Engineer: A lone phenylalanine sits among smaller side chains at this site on a probable bacterial molybdenum cofactor guanylyltransferase.

The target: MKFSAVILAGGKSSRMGCDKALLQLDGLSLLARQIGLVLSIGASEVFISGRKDADYSAFGCRVLQDRFDDAGPLAGIERALDAASLPLLLVLAVDLPQMSAEFLGRLAANCTATTGAIPRISGQVEPLGAFYPTKMKLELLRAGSETGVPGARDFAARCVTGKLAVYVDCGTRDAKYFRNWNSPADIDSACRT

The starting minibinder: MRKTLEQKIADARAFIAAVRNGVFDGTDMLSEEQRREAAESKRKFLEHLEGNLRKLEEALARQ

Modelled complex:
């Protein structure tokens, strides 16, 4: 299976003027860990979609700029679908530190060469840890001339309705993979630059 | 506060070392095909990371 990956490192949530993706824990940033994770399951190219005011150049990945300021995670997905050279795009939010190669491997096993897989954790669609078909780029270009794709969950639903992705039903044991990084350790690190 | 070029080099070196040392390597839960694909991706990406590091080091030398 051939796939590109994008790490979604952007967002408004940095209250302290620090880029949470670049804060270091034990000598490695969260961004570095997520790049390493997607490499560990065989990503052939890795993009970073992140903040305009952050410098991601230490990691040698192509950095994608949003077309619009503060347009949410779908903007980063759109840029990555446009840049991707392979039939599938793994989208991974940077702030999921418990995400594992085992879970992503199980998700990948539900893909075909050109159809993606999107997890539902106890019925909840999780669009920012999912494989998307890069063919859906054409749908986003069409929708870009119209109002109507409000967010990543809606985009995921359109992929499934179009038969270019499947939902993968997962139970509560997999919920940990989608817990955001909000620990006190992150806060302590954030204040030290 | 912008990272210095020295800090970027240190970050790049730490990341390359982690990749080489298998910090991110998958478990035996991956299929043989998945492991083979991951090993090839790792090899290619390490070459790219090392090239990127050399570019950063050259930029520092010009300061």
């Amino acid at each position: 299976m051939k796939f590109s990956a994008v790490i979604l490192a952007g967002g408004k949530s940095s209250r302290m003027g620090c880029d949470k993706a670049l804060l270091q824990l034990d000598g490695l940033s969260l961004l570095a860990r997520q790049i390493g994770l997607v490499l560990s399951i065989g990503a052939s190219e890795v993009f970073i979609s992140g903040r305009k005011d952050a410098d991601y150049s230490a990691f040698g990945c192509r950095v994608l700029q949003d077309r619009f300021d503060d347009a949410g995670p779908l903007a980063g997905i759109e840029r990555a679908l446009d840049a991707a050279s392979l039939p599938l795009l793994l989208v991974l939010a940077v702030d999921l530190p418990q995400m594992s190669a085992e879970f992503l491997g199980r998700l990948a096993a539900n893909c075909t060469a050109t159809t993606g897989a999107i997890p539902r954790i106890s019925g909840q669609v999780e669009p920012l840890g999912a494989f998307y078909p890069t063919k859906m780029k054409l749908e986003l270009l069409r929708a870009g001339s119209e109002t109507g794709v409000p967010g990543a969950r809606d985009f995921a639903a359109r992929c499934v309705t179009g038969k270019l992705a499947v939902y993968v039903d997962c139970g509560t044991r997999d919920a940990k993979y989608f817990r955001n990084w909000n620990s006190p350790a992150d806060i302590d690190s954030a204040c030290r630059t | 506060m912008r990272k210095t070029l020295e800090q970027k080099i240190a970050d790049a070196r730490a990341f390359i070392a982690a990749v080489r040392n298998g910090v991110f390597d998958g478990t035996d839960m991956l299929s043989e095909e998945q492991r083979r694909e991951a090993a090839e991706s790792k090899r290619k990406f390490l070459e790219h990371l090392e090239g990127n590091l050399r570019k950063l080091e050259e930029a520092l030398a010009r300061q």

How do they meet?

Analyst: Every structure and outcome here comes from computation, not experiment. That phenylalanine, the target's Phe59, joins Ala32 and Ile35 against Phe15 of the binder's first helix. From the second helix, Phe45 covers the target's Ile35, Leu39 and Cys61. A binder loop connects the helices.

Engineer: For the first step, A12Y with L56K would impair recognition of the target. True?

Analyst: True, predicted recognition is far worse. The binder's Ala12 and Leu56 both graze the target's Ala58, and with the mutations no reliable pose emerges. Tyrosine's bulk or lysine's charge could be responsible.

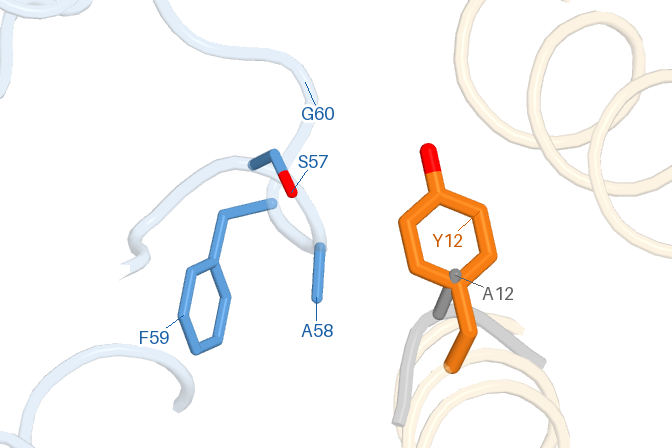
A12Y near the target's Ser57 to Gly60, with the old side chain gray, the new one orange and target residues blue. These views use one predicted model apiece and draw its polar contacts as dashes; the text counts only contacts that most of the models share.

Engineer: Estimate whether A14E with N52E improves, impairs or maintains binding.

Analyst: It likely impairs it. The binder's Asn52 hydrogen-bonds to the backbone of target Ser57 and rests on Gly60, while glutamate finds no lasting contact, perhaps because it cannot donate a hydrogen bond. Binder position 14 stays peripheral, and packing on the target's Asp55 and Leu28 is lost.

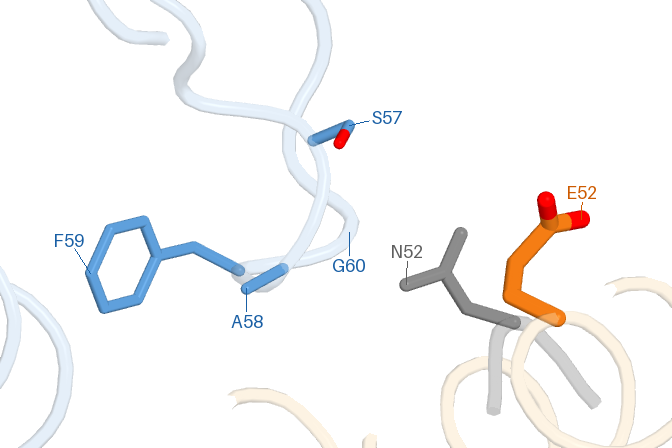
N52E with the target's Ser57, Ala58, Phe59 and Gly60.

Engineer: How would E37D with S41I change the interaction?

Analyst: It is predicted to weaken it. The binder's Glu37 hydrogen-bonds to the backbone of target Met1, which the shorter aspartate doesn't. Binder Ser41 bonds to the backbone of the target's Gly42 and Ala43, whereas isoleucine can only lean on them.

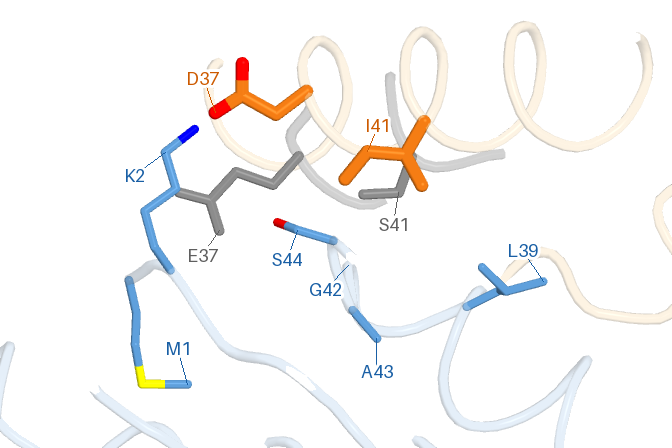
S41I and E37D with the target's Met1, Lys2, Gly42 and Ala43.

Engineer: Does S41Q alone improve the fit?

Analyst: No, modelled binding worsens. Glutamine can form hydrogen bonds, yet it only brushes the target's Lys2 and Gly42 to Ser44. It is probably too long to nestle against that loop.

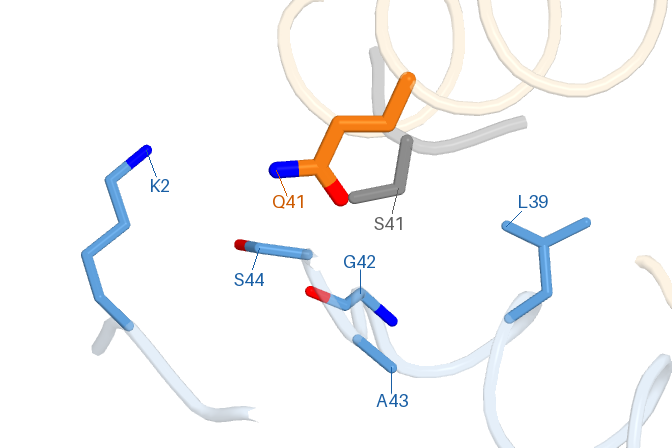
S41Q with the target's Lys2, Gly42, Ala43 and Ser44.

Engineer: D11F with F45Y would impair recognition. True?

Analyst: True, the predicted drop is large. The binder's Asp11 hydrogen-bonds to target Gln24, and Phe45 lies on a nonpolar patch. With an added ring at one and a hydroxyl at the other, no dependable pose remains, so the cause is unresolved.

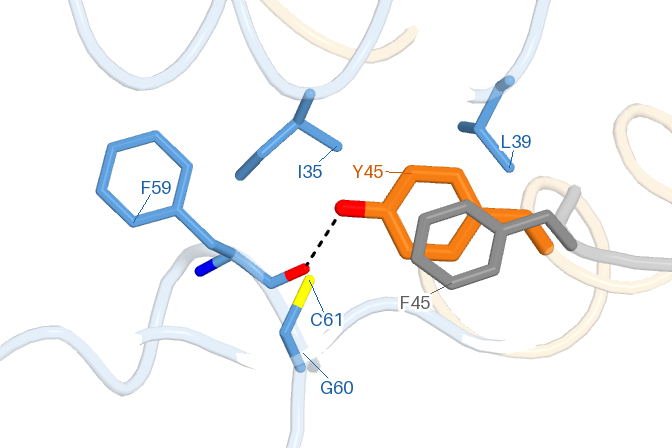
F45Y with the target's Ile35, Leu39, Phe59 and Cys61.

Engineer: Estimate the effect of D25L with G26F.

Analyst: It likely impairs binding severely. Both binder loop residues only skim the target's Ser40, and the mutant has no convincing placement. Those light contacts explain little, though the loop may need glycine's flexibility.

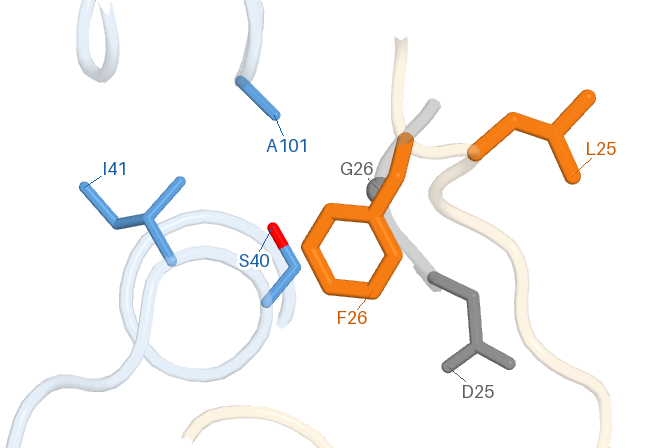
G26F and D25L with the target's Ser40, Ile41 and Ala101.

Engineer: How would F15I with F45M change the interaction?

Analyst: The prediction is a weaker one, in a different pose. The binder's Ile15 meets the target's Ala58 and Phe59, while Met45 leaves Leu39 and Cys61 for the area around Ala32 and Ile35 that Phe15 occupied. The flat rings may fix how the helices sit.

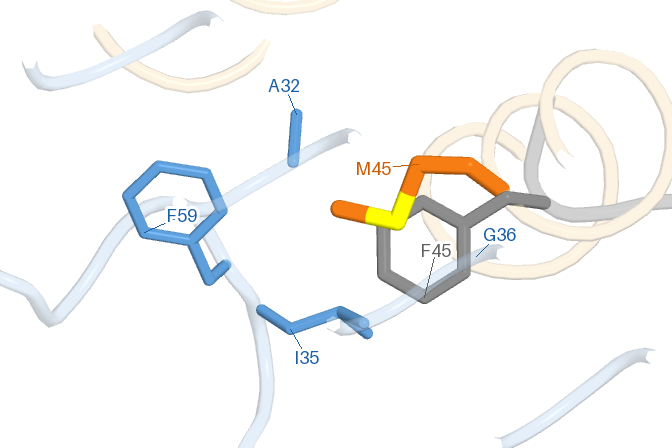
F45M with the target's Ala32, Ile35, Gly36 and Phe59, the old binder laid onto the new pose.

Engineer: Does F15M with Q34F improve complementarity?

Analyst: No, computed binding worsens, and the pose changes again. The binder's Met15 gives up target Ala32 and Ile35, keeping Phe59 and adding Ala58. Binder position 34 goes from grazing the target's Ala108 to grazing Arg33, Pro97 and Gln98. Both displaced designs lack Phe15, suggesting an anchoring role, though neither isolates it.

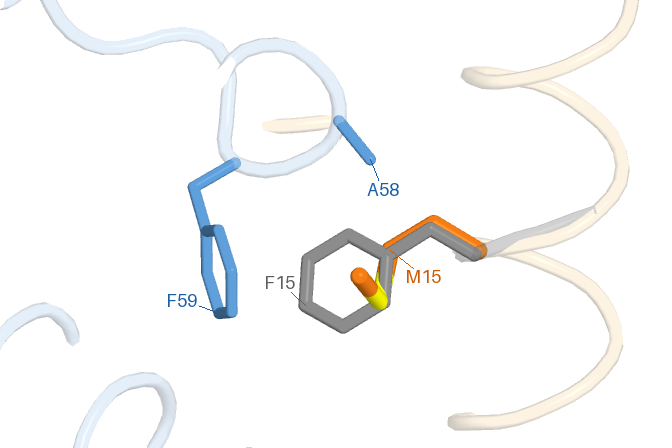
F15M with the target's Ala58 and Phe59, the old binder laid onto the new pose.

Engineer: S41A would impair recognition. True?

Analyst: Not true, predicted recognition stays steady. Alanine drops serine's hydrogen bonds but still sits on the target's Gly42. Given the glutamine and isoleucine results, smallness seems to matter more than the hydroxyl.

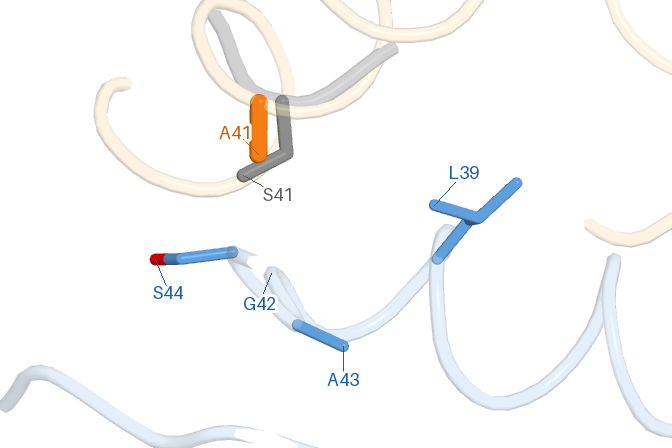
S41A with the target's Leu39, Gly42, Ala43 and Ser44.

Engineer: What is your estimate for D11L with L56I?

Analyst: It likely maintains binding. The binder's Leu11 trades the hydrogen bond to target Gln24 for packing on Ala58, and Ile56 is as peripheral as leucine was. The working design is still the starting one.

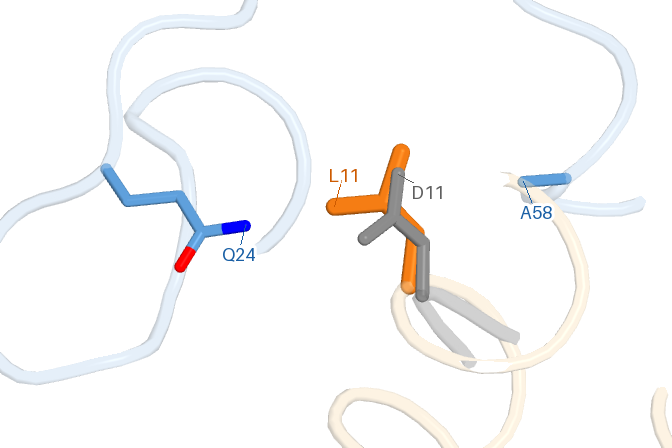
D11L with the target's Gln24 and Ala58.

Engineer: How would Q34M with E37A change the interaction?

Analyst: It is expected to strengthen it. Where glutamine hardly reached the target's Ala108, the binder's Met34 settles on Ile41, Gly105 and Ala108, a surface suited to a flexible nonpolar chain. Binder Ala37 loses the bond to target Met1's backbone, but binder Glu33 takes it up. The mutations share the credit, and both enter the working design.

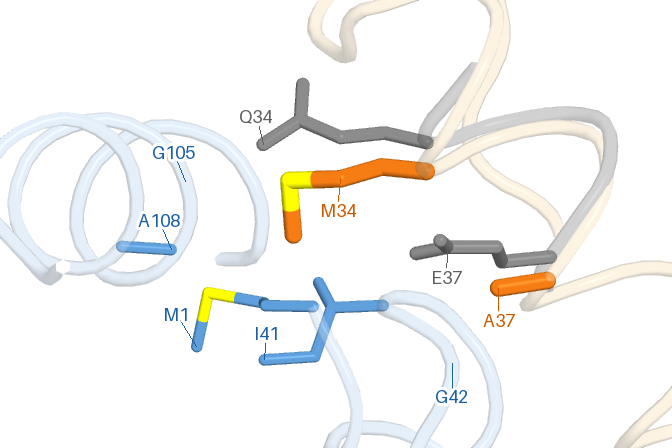
Q34M and E37A with the target's Met1, Ile41, Gly42, Gly105 and Ala108.

Engineer: Does A12V with M29E improve the fit?

Analyst: Yes, predicted binding improves, and both are kept. The binder's Val12 presses on target Ala58, which alanine only grazed. Binder Glu29 loses methionine's packing on target Glu102, so its contacts offer no explanation. Elsewhere, the binder gains packing on the target's Gly36 and Leu39 and loses some on Asp55 and Leu28. Valine filling a small gap is plausible but untested alone.

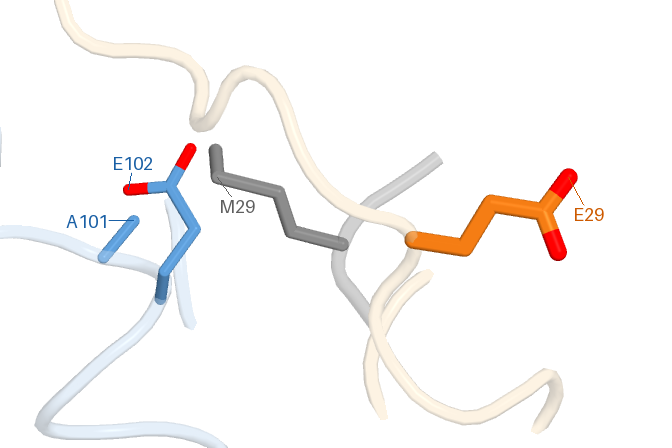
M29E with the target's Ala101 and Glu102.

Engineer: A37D with F45H would impair recognition. True?

Analyst: Not true, modelled recognition holds about level. The binder's Asp37 gains a salt bridge to target Lys2. Binder His45 leaves the target's Ile35 and Cys61, keeps Leu39, meets Gly60 and hydrogen-bonds to Phe59's backbone. Binder Ser41 and His48 lose bonds to the target backbone, possibly offsetting the gains.

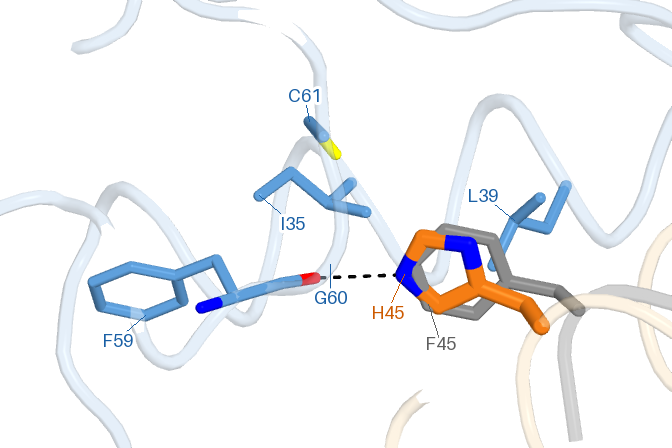
F45H with the target's Ile35, Leu39, Phe59, Gly60 and Cys61.

Engineer: Estimate the effect of F45H alone.

Analyst: It likely maintains binding. Histidine makes the same exchange of nonpolar contact for a backbone hydrogen bond, so a polar ring seems acceptable here. The comparison also suggests that the salt bridge to target Lys2 adds little. The working design keeps Ala37 and Phe45.

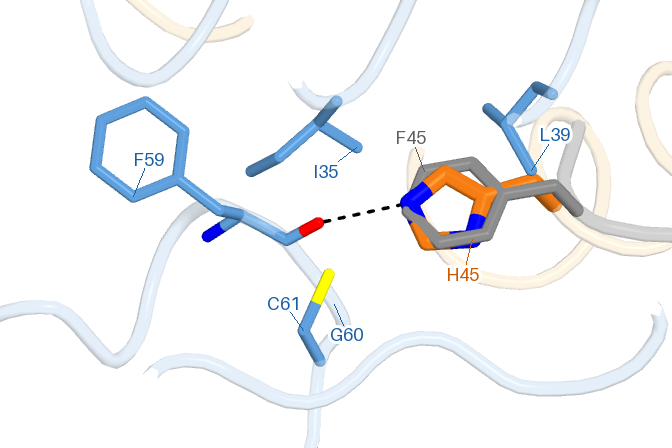
F45H alone with the target's Ile35, Leu39, Phe59, Gly60 and Cys61.

Engineer: How would F24P change the interaction?

Analyst: It is predicted to strengthen it, and the mutation stays. The binder's Phe24 lay on the target's Leu28, Arg33 and Gly36, while proline sits on Leu37 and Ser40. Binder Asp25 now forms a backbone-to-backbone hydrogen bond with target Ala101, and binder Leu30 packs there too. Proline's rigid ring may shape the loop well enough to outweigh the lost polar contacts with target Asp55 and Gln24.

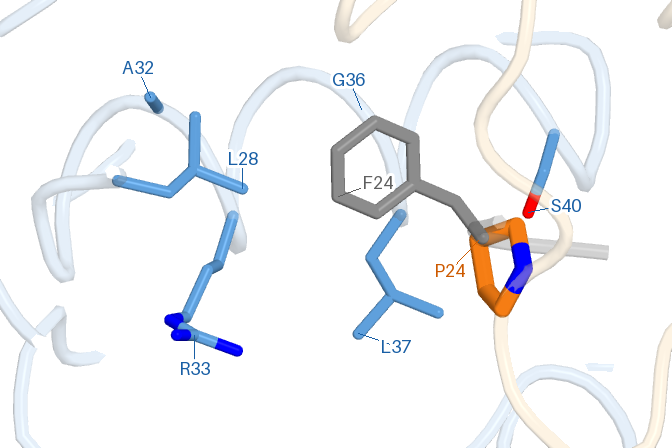
F24P with the target's Leu28, Arg33, Gly36, Leu37 and Ser40.

Engineer: Which design is best overall?

Analyst: The one carrying A12V, F24P, M29E, Q34M and E37A, with a confidently modelled interface and far better predicted binding than the start.

Its sequence: MRKTLEQKIADVRAFIAAVRNGVPDGTDELSEEMRRAAAESKRKFLEHLEGNLRKLEEALARQ

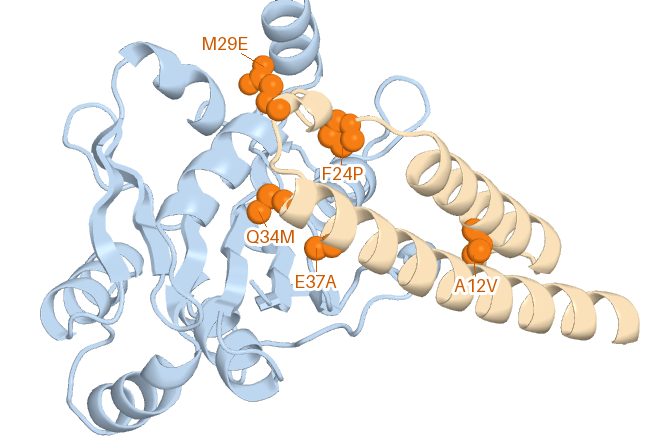
The whole final complex, with the target pale blue, the binder pale orange and side chains that differ from the start as orange spheres.

Engineer: What does this target want from a binder?

Analyst: The predictions favor rings over the patch around the target's Ile35, Leu39 and Phe59: phenylalanine at binder position 15, and phenylalanine or histidine at 45. They favor serine or alanine at 41, against target Gly42, and proline at 24, against target Leu37 and Ser40. Valine at 12 and methionine at 34 supply nonpolar packing on the target's Ala58 and Ile41, though each arrived with a partner. Binder Glu29 ends up against the like-charged target Glu102, so it is a doubtful feature to copy.

The predictions argue against a long side chain at binder position 41. On the evidence of paired mutations only, they also discourage replacing Phe15, glutamate at 52, bulk at 25 and 26, and larger aromatics at 11, 12 or 45.